# Nanobody variants against a Williamsia Rv3235 family protein

The target was an Rv3235 family protein from Williamsia, possibly a single domain of it.

Target sequence: MPDGVDLEMRQFAIGAIKLVLEVMNRRRPVTQLSAVAIPHIADQFRTLLSTGSDRGGPPAALLRLHTQSIRPDVAEITVVYGRGHRVFAMGARVERRRVVMRAAEPGGARRRTQRCLLTAVTVG

Starting nanobody (VHH): QVQLQESGGGLVQAGGSLRLSCAASGRIDFIIKEGWYRQAPGKERELVATIDFADIIKYADSVRGRFTIARDNAKNTVYLQMNSLNPEDTAVYYCNAEIHDLDTLEPYDYWGQGTQVTVSS

Co-folded model of the target and the binder:
Amino acid sequence: MPDGVDLEMRQFAIGAIKLVLEVMNRRRPVTQLSAVAIPHIADQFRTLLSTGSDRGGPPAALLRLHTQSIRPDVAEITVVYGRGHRVFAMGARVERRRVVMRAAEPGGARRRTQRCLLTAVTVG
Amino acid sequence: QVQLQESGGGLVQAGGSLRLSCAASGRIDFIIKEGWYRQAPGKERELVATIDFADIIKYADSVRGRFTIARDNAKNTVYLQMNSLNPEDTAVYYCNAEIHDLDTLEPYDYWGQGTQVTVSS
């Protein structure tokens, strides 16, 4: 049986998780997570990275990603990633949400759109 | 601020091809999604093609198979290759970028001034 997740949401999950792994590898600033995730996620990773316990180790690389629909606009994500020979797990959730785009010009019209966002991440 | 500048529009006969370019300049924090919209006289602006940070591409049904969106991140430029043009493709084509501002933490909507594409029969 298919996992019930549309192509857009699955591809978003892959792209967003790769961004998370790049942040974990300190190859991207943690602030970039705010573009693909609710604000709590960036704060969570800021705290995680403050420990420094993974500095100098092998970079995290995506090995497998599995998606499972909870409902049409919500999917749970199971991630398997590696650091060298070690294998780790990560859980995440993606939700498609309505967002309002701000106009660049003062007084410009706002535009409503739908975007996928990470709404939860659990690093094992 | 970000500025978007379209180029490559013009007059072309039906069956012909054009390539539109959109160059972005200024402080570009994180591009969430970018692409092309068009507006024909008396009609509402409609999506033509978009590409996002995860390389997800969407096309309007009316252009699928004929138009191709591509991005050159080194030049901060997005392209629209338009093949097999027909008169119903006649419109002003607008470049759009949805950019997340890393200072305000808000998503912003930027638009170019538009470039005219006219397809004659």
């Amino acid at each position: 049986m298919p996992d019930g997740v549309d192509l857009e949401m699955r591809q978003f999950a892959i792209g967003a998780i790769k961004l998370v792994l790049e942040v974990m590898n300190r190859r991207r600033p943690v602030t970039q997570l705010s573009a693909v995730a609710i604000p709590h996620i960036a704060d969570q990773f800021r705290t995680l990275l403050s420990t420094g316990s993974d500095r100098g180790g092998p970079p995290a690389a995506l090995l497998r990603l599995h998606t499972q629909s909870i409902r049409p606009d919500v999917a749970e994500i199971t991630v398997v990633y590696g650091r060298g020979h070690r294998v780790f797990a990560m859980g995440a959730r993606v939700e498609r949400r309505r967002v309002v785009m701000r106009a660049a010009e003062p007084g410009g019209a706002r535009r409503r759109t739908q975007r996928c966002l990470l709404t939860a991440v659990t690093v094992g | 601020q970000v500025q978007l500048q379209e180029s490559g529009g013009g007059l072309v006969q039906a069956g012909g091809s054009l390539r539109l370019s959109c160059a972005a300049s200024g402080r570009i924090d994180f591009i969430i999604k970018e692409g092309w919209y068009r507006q024909a006289p008396g009609k509402e602006r409609e999506l033509v093609a978009t590409i996002d940070f995860a390389d997800i591409i969407k096309y309007a049904d009316s252009v699928r198979g004929r138009f191709t969106i591509a991005r050159d991140n080194a030049k901060n430029t997005v392209y629209l290759q338009m093949n097999s043009l027909n008169p119903e493709d006649t419109a002003v084509y607008y470049c759009n970028a949805e950019i997340h501002d890393l200072d305000t933490l808000e998503p912003y909507d930027y638009w170019g001034q538009g470039t005219q594409v006219t397809v004659s029969s």

The site combined a helical surface, including target Q11, F12, G15, A35 and V36, with a strand and loop region around target M101, R102 and R115. All structures and outcomes were computed rather than measured, so every binding effect is a prediction.

Numbering is sequential along each chain and follows no antibody scheme. Residues belong to the nanobody unless marked as the target's.

## 1. F30L, F53L, Y108F

With F30L in CDR1, F53L in CDR2 and Y108F in CDR3, the variant ranked far lower than the start, which remained the current lead. F30 had rested on target L19, Q32 and A35, F53 on target F12, G15, A16 and V36, and Y108 on target R102. Leucine may have covered the helices less well than a ring, but no reliable pose emerged to check this.

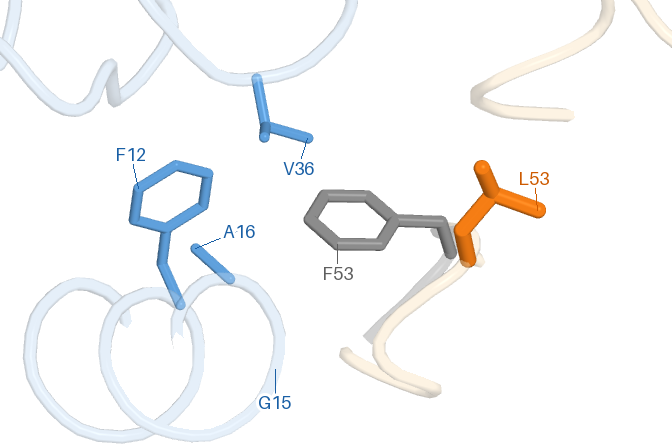
F53L laid onto the earlier pose, with the old side chain gray, the new one orange, and target F12, G15, A16 and V36 blue. Only one of the repeated predictions is pictured each time, with dashes for its possible hydrogen bonds; only those that persist from model to model count as bonds in the text.

## 2. A54G, I56F

The CDR2 swaps A54G and I56F ranked higher, and both were carried forward. A54 had grazed target Q11 and G15, whereas glycine made no lasting contact. Position 56 still packed against target E8 and Q11 but exchanged target F12 for L7. Elsewhere, K58 lost its salt bridge to target E8, and L102 left target T31. The broad ring may have suited this helix, though neither swap was tested alone.

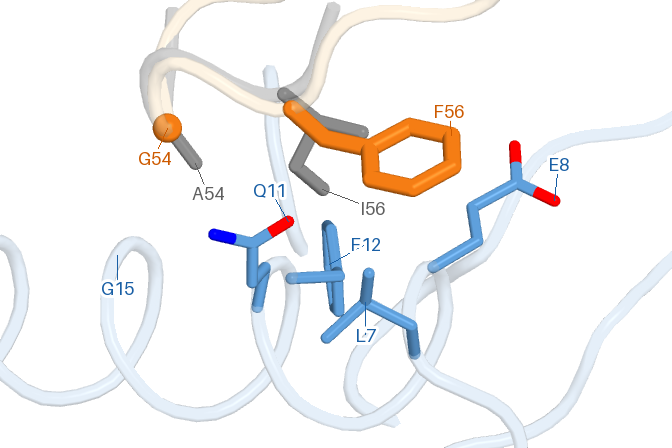
I56F and A54G with target L7, E8, Q11, F12 and G15.

## 3. I57T, T104V, D109P

Combining I57T in CDR2 with T104V and D109P in CDR3 ranked far lower than the current lead. I57 and T104 had made no stable contacts. D109 had packed against target M101, formed a salt bridge with target R111 and made backbone hydrogen bonds with target R102 and A104. Proline lacks both the charge and the backbone NH, but without a dependable pose the cause stayed open.

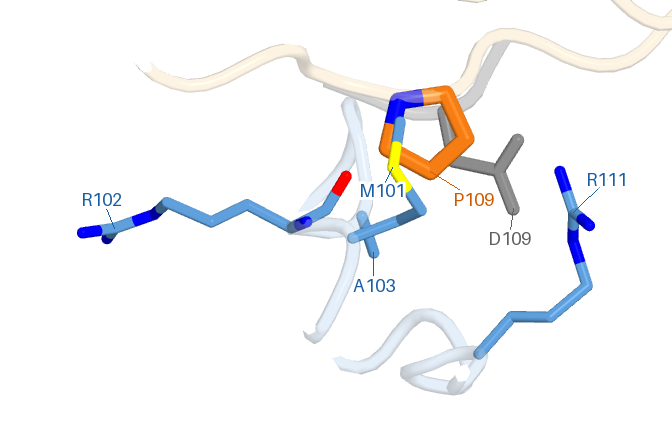
D109P laid onto the earlier pose, with target M101, R102, A103 and R111.

## 4. D55G, D109P

Pairing D55G in CDR2 with D109P ranked far lower. The nanobody settled in a different pose, where neither new residue steadily touched the target. D55 had only brushed target Q11, so the larger visible loss was at position 109, though either swap could have prompted the shift.

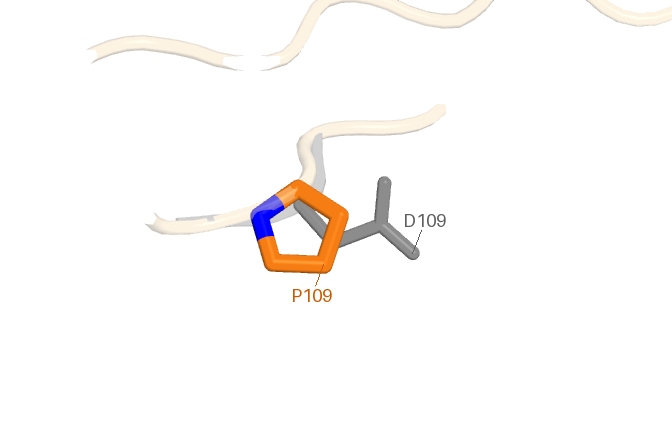
D109P with the old binder laid onto the new pose and no target residue near enough to draw.

## 5. I32L, P107D, D109P

The variant carrying I32L in CDR1 and P107D and D109P in CDR3 ranked far lower. It could not be placed with confidence. I32 had leaned on target R115, while P107 had packed against target M101 and paired its backbone with target R102. All the swaps thus altered residues facing the strand and loop region, and their effects could not be separated.

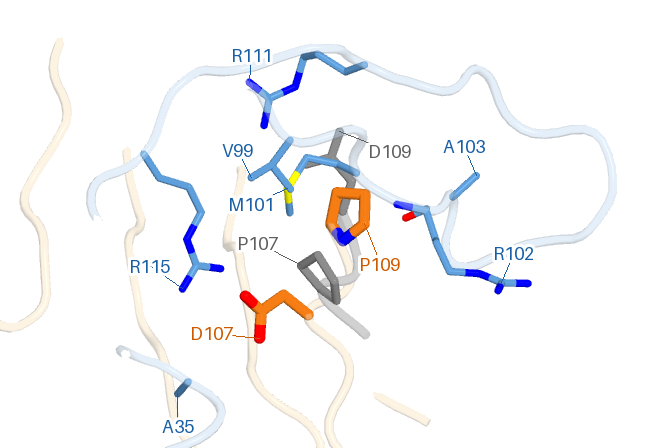
D109P and P107D laid onto the earlier pose, with target A35, V99, M101, R102, A103, R111 and R115.

## 6. I32L, D55G

Together, I32L and D55G ranked far lower. No trustworthy pose showed what became of their contacts with target R115 and Q11. Leucine branches differently from isoleucine and may have fitted the arginine's aliphatic stem poorly, while glycine may have loosened CDR2.

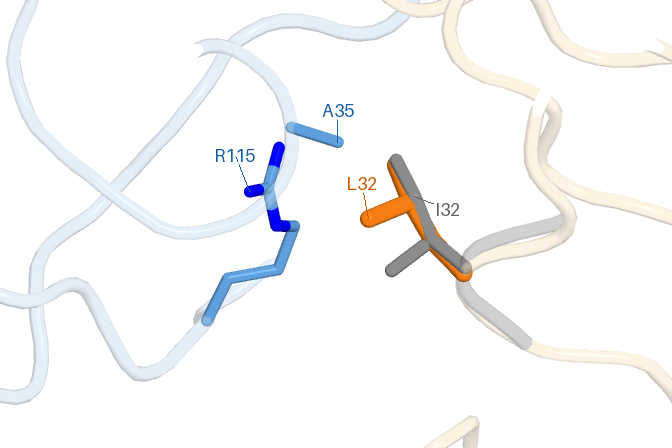
I32L with target A35 and R115.

## 7. T104V, P107D, D109P

The CDR3 swaps T104V, P107D and D109P ranked higher, and all entered the current lead. Position 104 still had no steady partner. D107 preserved the contacts with target M101 and R102 and added a salt bridge to target R115. P109 packed against target M101 and A104 but gave up the backbone bonds and the bridge to target R111. Y110 also left target A104.

The new salt bridge may have offset those losses. Variant 5 had also carried P107D and D109P, so its drop pointed to I32L, the absence of T104V, or both.

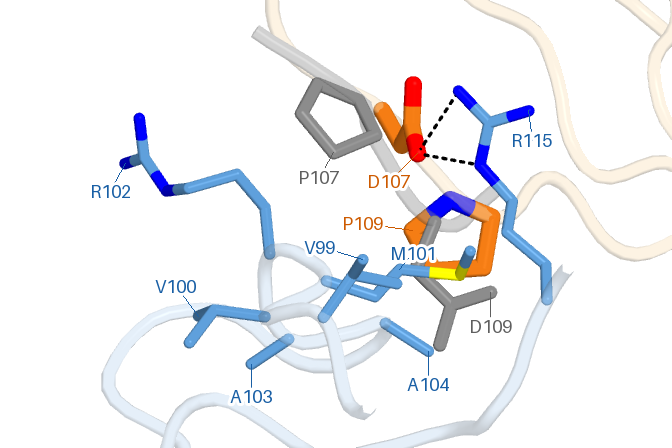
D109P and P107D with target V99, V100, M101, R102, A103, A104 and R115.

## 8. F53L, G54T, D55T

A lower ranking followed the CDR2 swaps F53L, G54T and D55T. L53 reached only target V36, losing target F12, G15 and A16. T54 packed against target Q11, F12 and G15, both threonines hydrogen-bonded to target Q11, and K58 regained its bridge to target E8. These gains apparently did not make up for the missing ring.

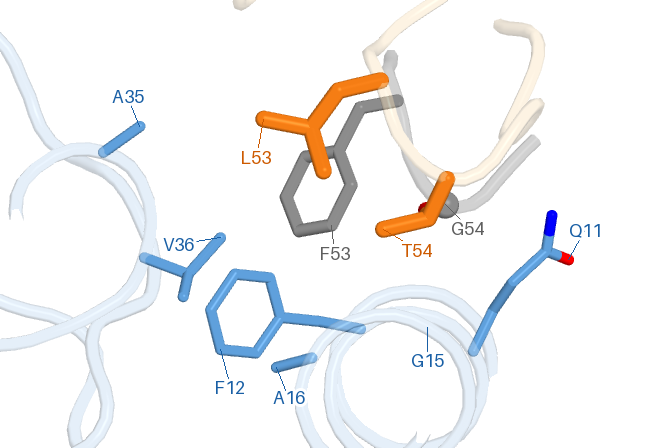
F53L and G54T with target Q11, F12, G15, A16, A35 and V36.

## 9. F53H, F56L, L102I

F53H and F56L in CDR2, with L102I in CDR3, ranked far lower. The phenylalanines had covered the helix around target Q11 and F12, and L102 had touched target Q32. The new pose was uncertain, but a polar histidine and a smaller leucine plausibly weakened the hydrophobic packing of CDR2.

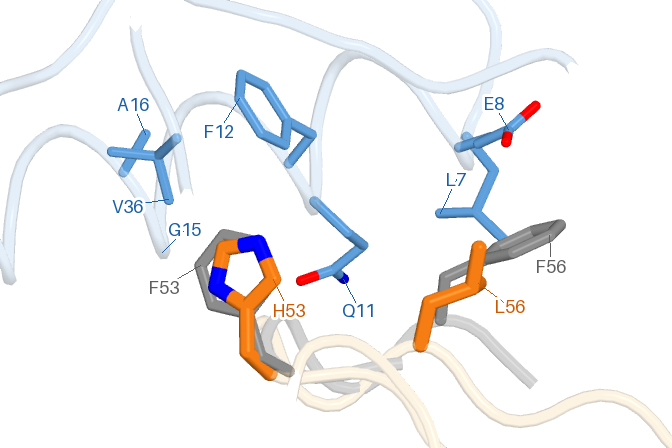
F53H and F56L with target L7, E8, Q11, F12, G15, A16 and V36.

## 10. F30W, D55L, F56I

Introducing F30W, D55L and the reversion F56I sent the ranking far lower, with no reliable pose. F30 had nestled against target L19, A35 and V36, where tryptophan may have been too bulky. The other swaps put at risk the backbone hydrogen bond that D55 now made to target Q11, and the reach of F56 to target L7.

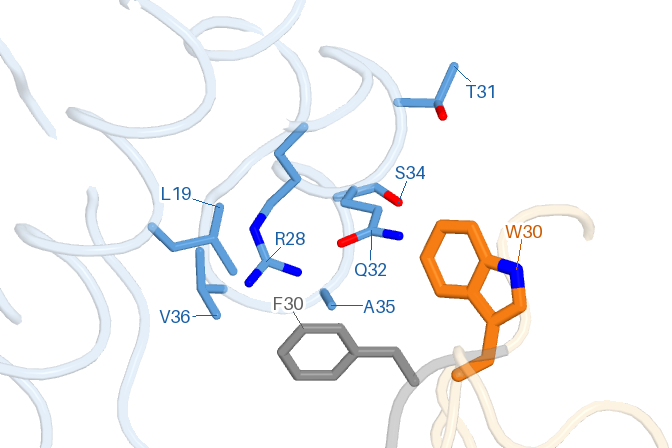
F30W laid onto the earlier pose, with target L19, R28, T31, Q32, S34, A35 and V36.

## 11. G54Q, E98V, P109D

This variant joined G54Q to the CDR3 swaps E98V and P109D, and ranked lower. D109 recovered its backbone bonds and its bridge to target R111. V98 stayed against target M101 but lost the glutamate's bridge to that same arginine. Q54 engaged target Q11 and G15 while F53 lost target G15 and A16, suggesting that a larger neighbor crowded the ring.

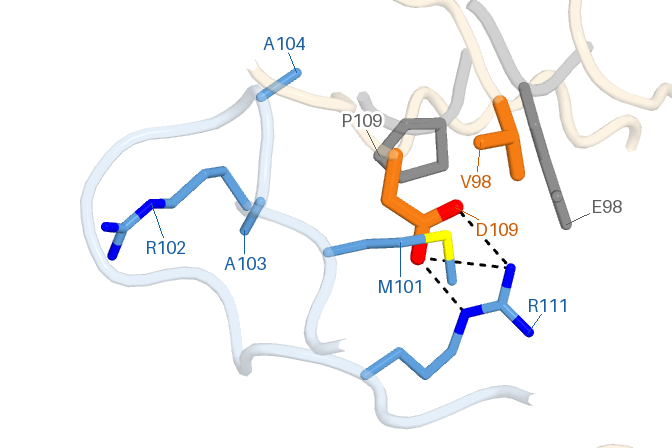
P109D and E98V with target M101, R102, A103, A104 and R111.

## 12. F53K, G54F, E106D

With F53K and G54F in CDR2 and E106D in CDR3, the design ranked far lower. Its placement was unresolved. Lysine brought charge to a position that had faced nonpolar target F12 and V36, and F54 added bulk beside it. The shorter aspartate may also have strained the salt bridge E106 had made with target R102.

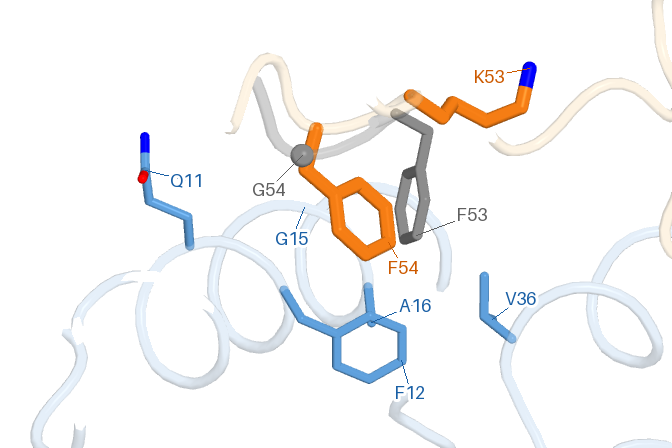
F53K and G54F laid onto the earlier pose, with target Q11, F12, G15, A16 and V36.

## 13. I28V, D55G

I28V in CDR1 plus D55G ranked lower. Position 28 had no steady target contact before or after. G55 lost the backbone hydrogen bond to target Q11 and only skimmed it, perhaps because glycine held the loop less firmly in shape.

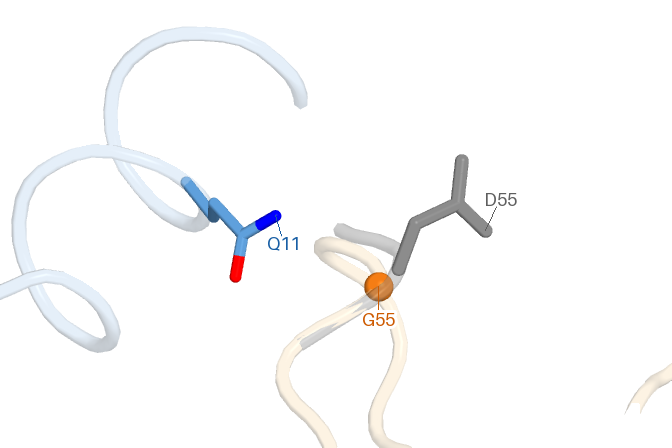
D55G with target Q11.

## 14. D29G, E34M, L102P

The variant with D29G and E34M in CDR1 and L102P in CDR3 ranked higher and became the current lead. Packing at position 102 moved from target Q32 to T31, while positions 29 and 34 remained without stable contacts. F30 lost target V36, and F53 lost target A16. Proline may have stiffened CDR3, but the contacts did not explain the gain.

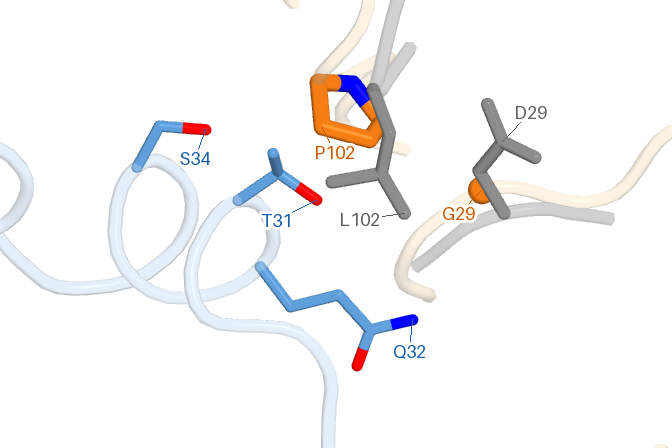
L102P and D29G with target T31, Q32 and S34.

## 15. D55N, P109S

D55N and P109S left the ranking about level and were not kept. N55 retained the backbone bond to target Q11, suggesting that charge was dispensable there. Serine surrendered proline's packing on target R102, A103 and A104 but restored backbone bonds with target R102 and A104, and E98 regained its bridge to target R111. The exchanges appeared to balance.

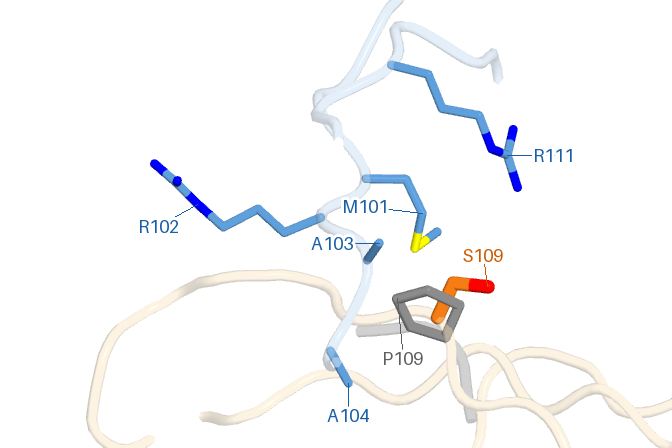
P109S with target M101, R102, A103, A104 and R111.

## 16. F53H, G54A, H100M

F53H and G54A in CDR2, alongside H100M in CDR3, ranked far lower and gave no credible pose. H100 had packed against target S34 and A35 and hydrogen-bonded to the serine's side chain and backbone. Methionine could hardly replace those bonds, although the polar H53 was also a plausible cause.

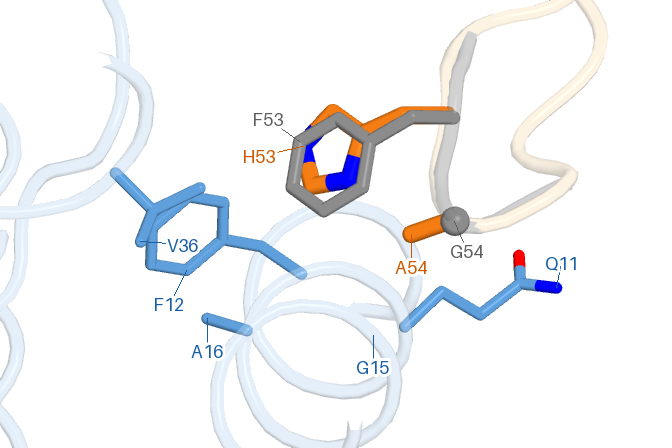
F53H and G54A laid onto the earlier pose, with target Q11, F12, G15, A16 and V36.

## The resulting design

Variant 14 was the best overall, ranking far higher than the start with a confidently predicted interface. It carried D29G, E34M, A54G, I56F, L102P, T104V, P107D and D109P.

Final sequence: QVQLQESGGGLVQAGGSLRLSCAASGRIGFIIKMGWYRQAPGKERELVATIDFGDFIKYADSVRGRFTIARDNAKNTVYLQMNSLNPEDTAVYYCNAEIHDPDVLEDYPYWGQGTQVTVSS

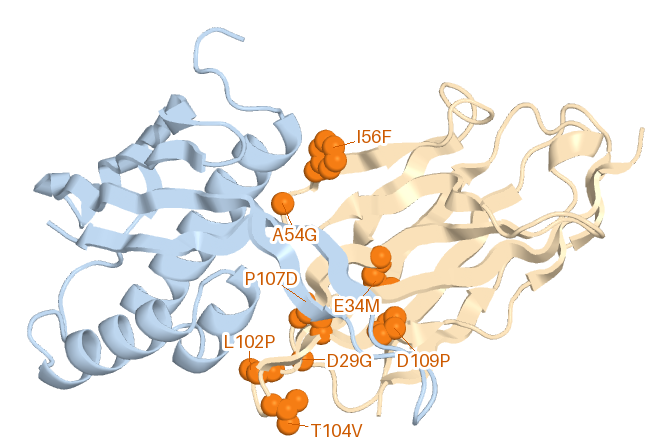
The whole final complex, with the target pale blue, the binder pale orange and side chains that differ from the start as orange spheres.

## What this target wants

On the helices, the predictions favor phenylalanines: F30 against target L19 and A35, F53 over target F12, G15 and V36, and F56 along target L7, E8 and Q11. They also favor glycine at 54, aspartate or asparagine at 55, and a hydrogen-bonding H100 beside target S34.

Along the strands and loop, they favor I32 against target R115, acidic E106 and D107 opposite target R102 and R115 respectively, and packing around target M101 and R102 from E98, Y108 and position 109. Proline or serine suited 109, though proline ranked higher only alongside V104 and D107.

The predictions argue against smaller, polar or charged replacements for F53, bulk at 54, glycine at 55, leucine at 32, methionine at 100, and leucine or tryptophan at 30. Because every swap came with others, each preference remains an inference.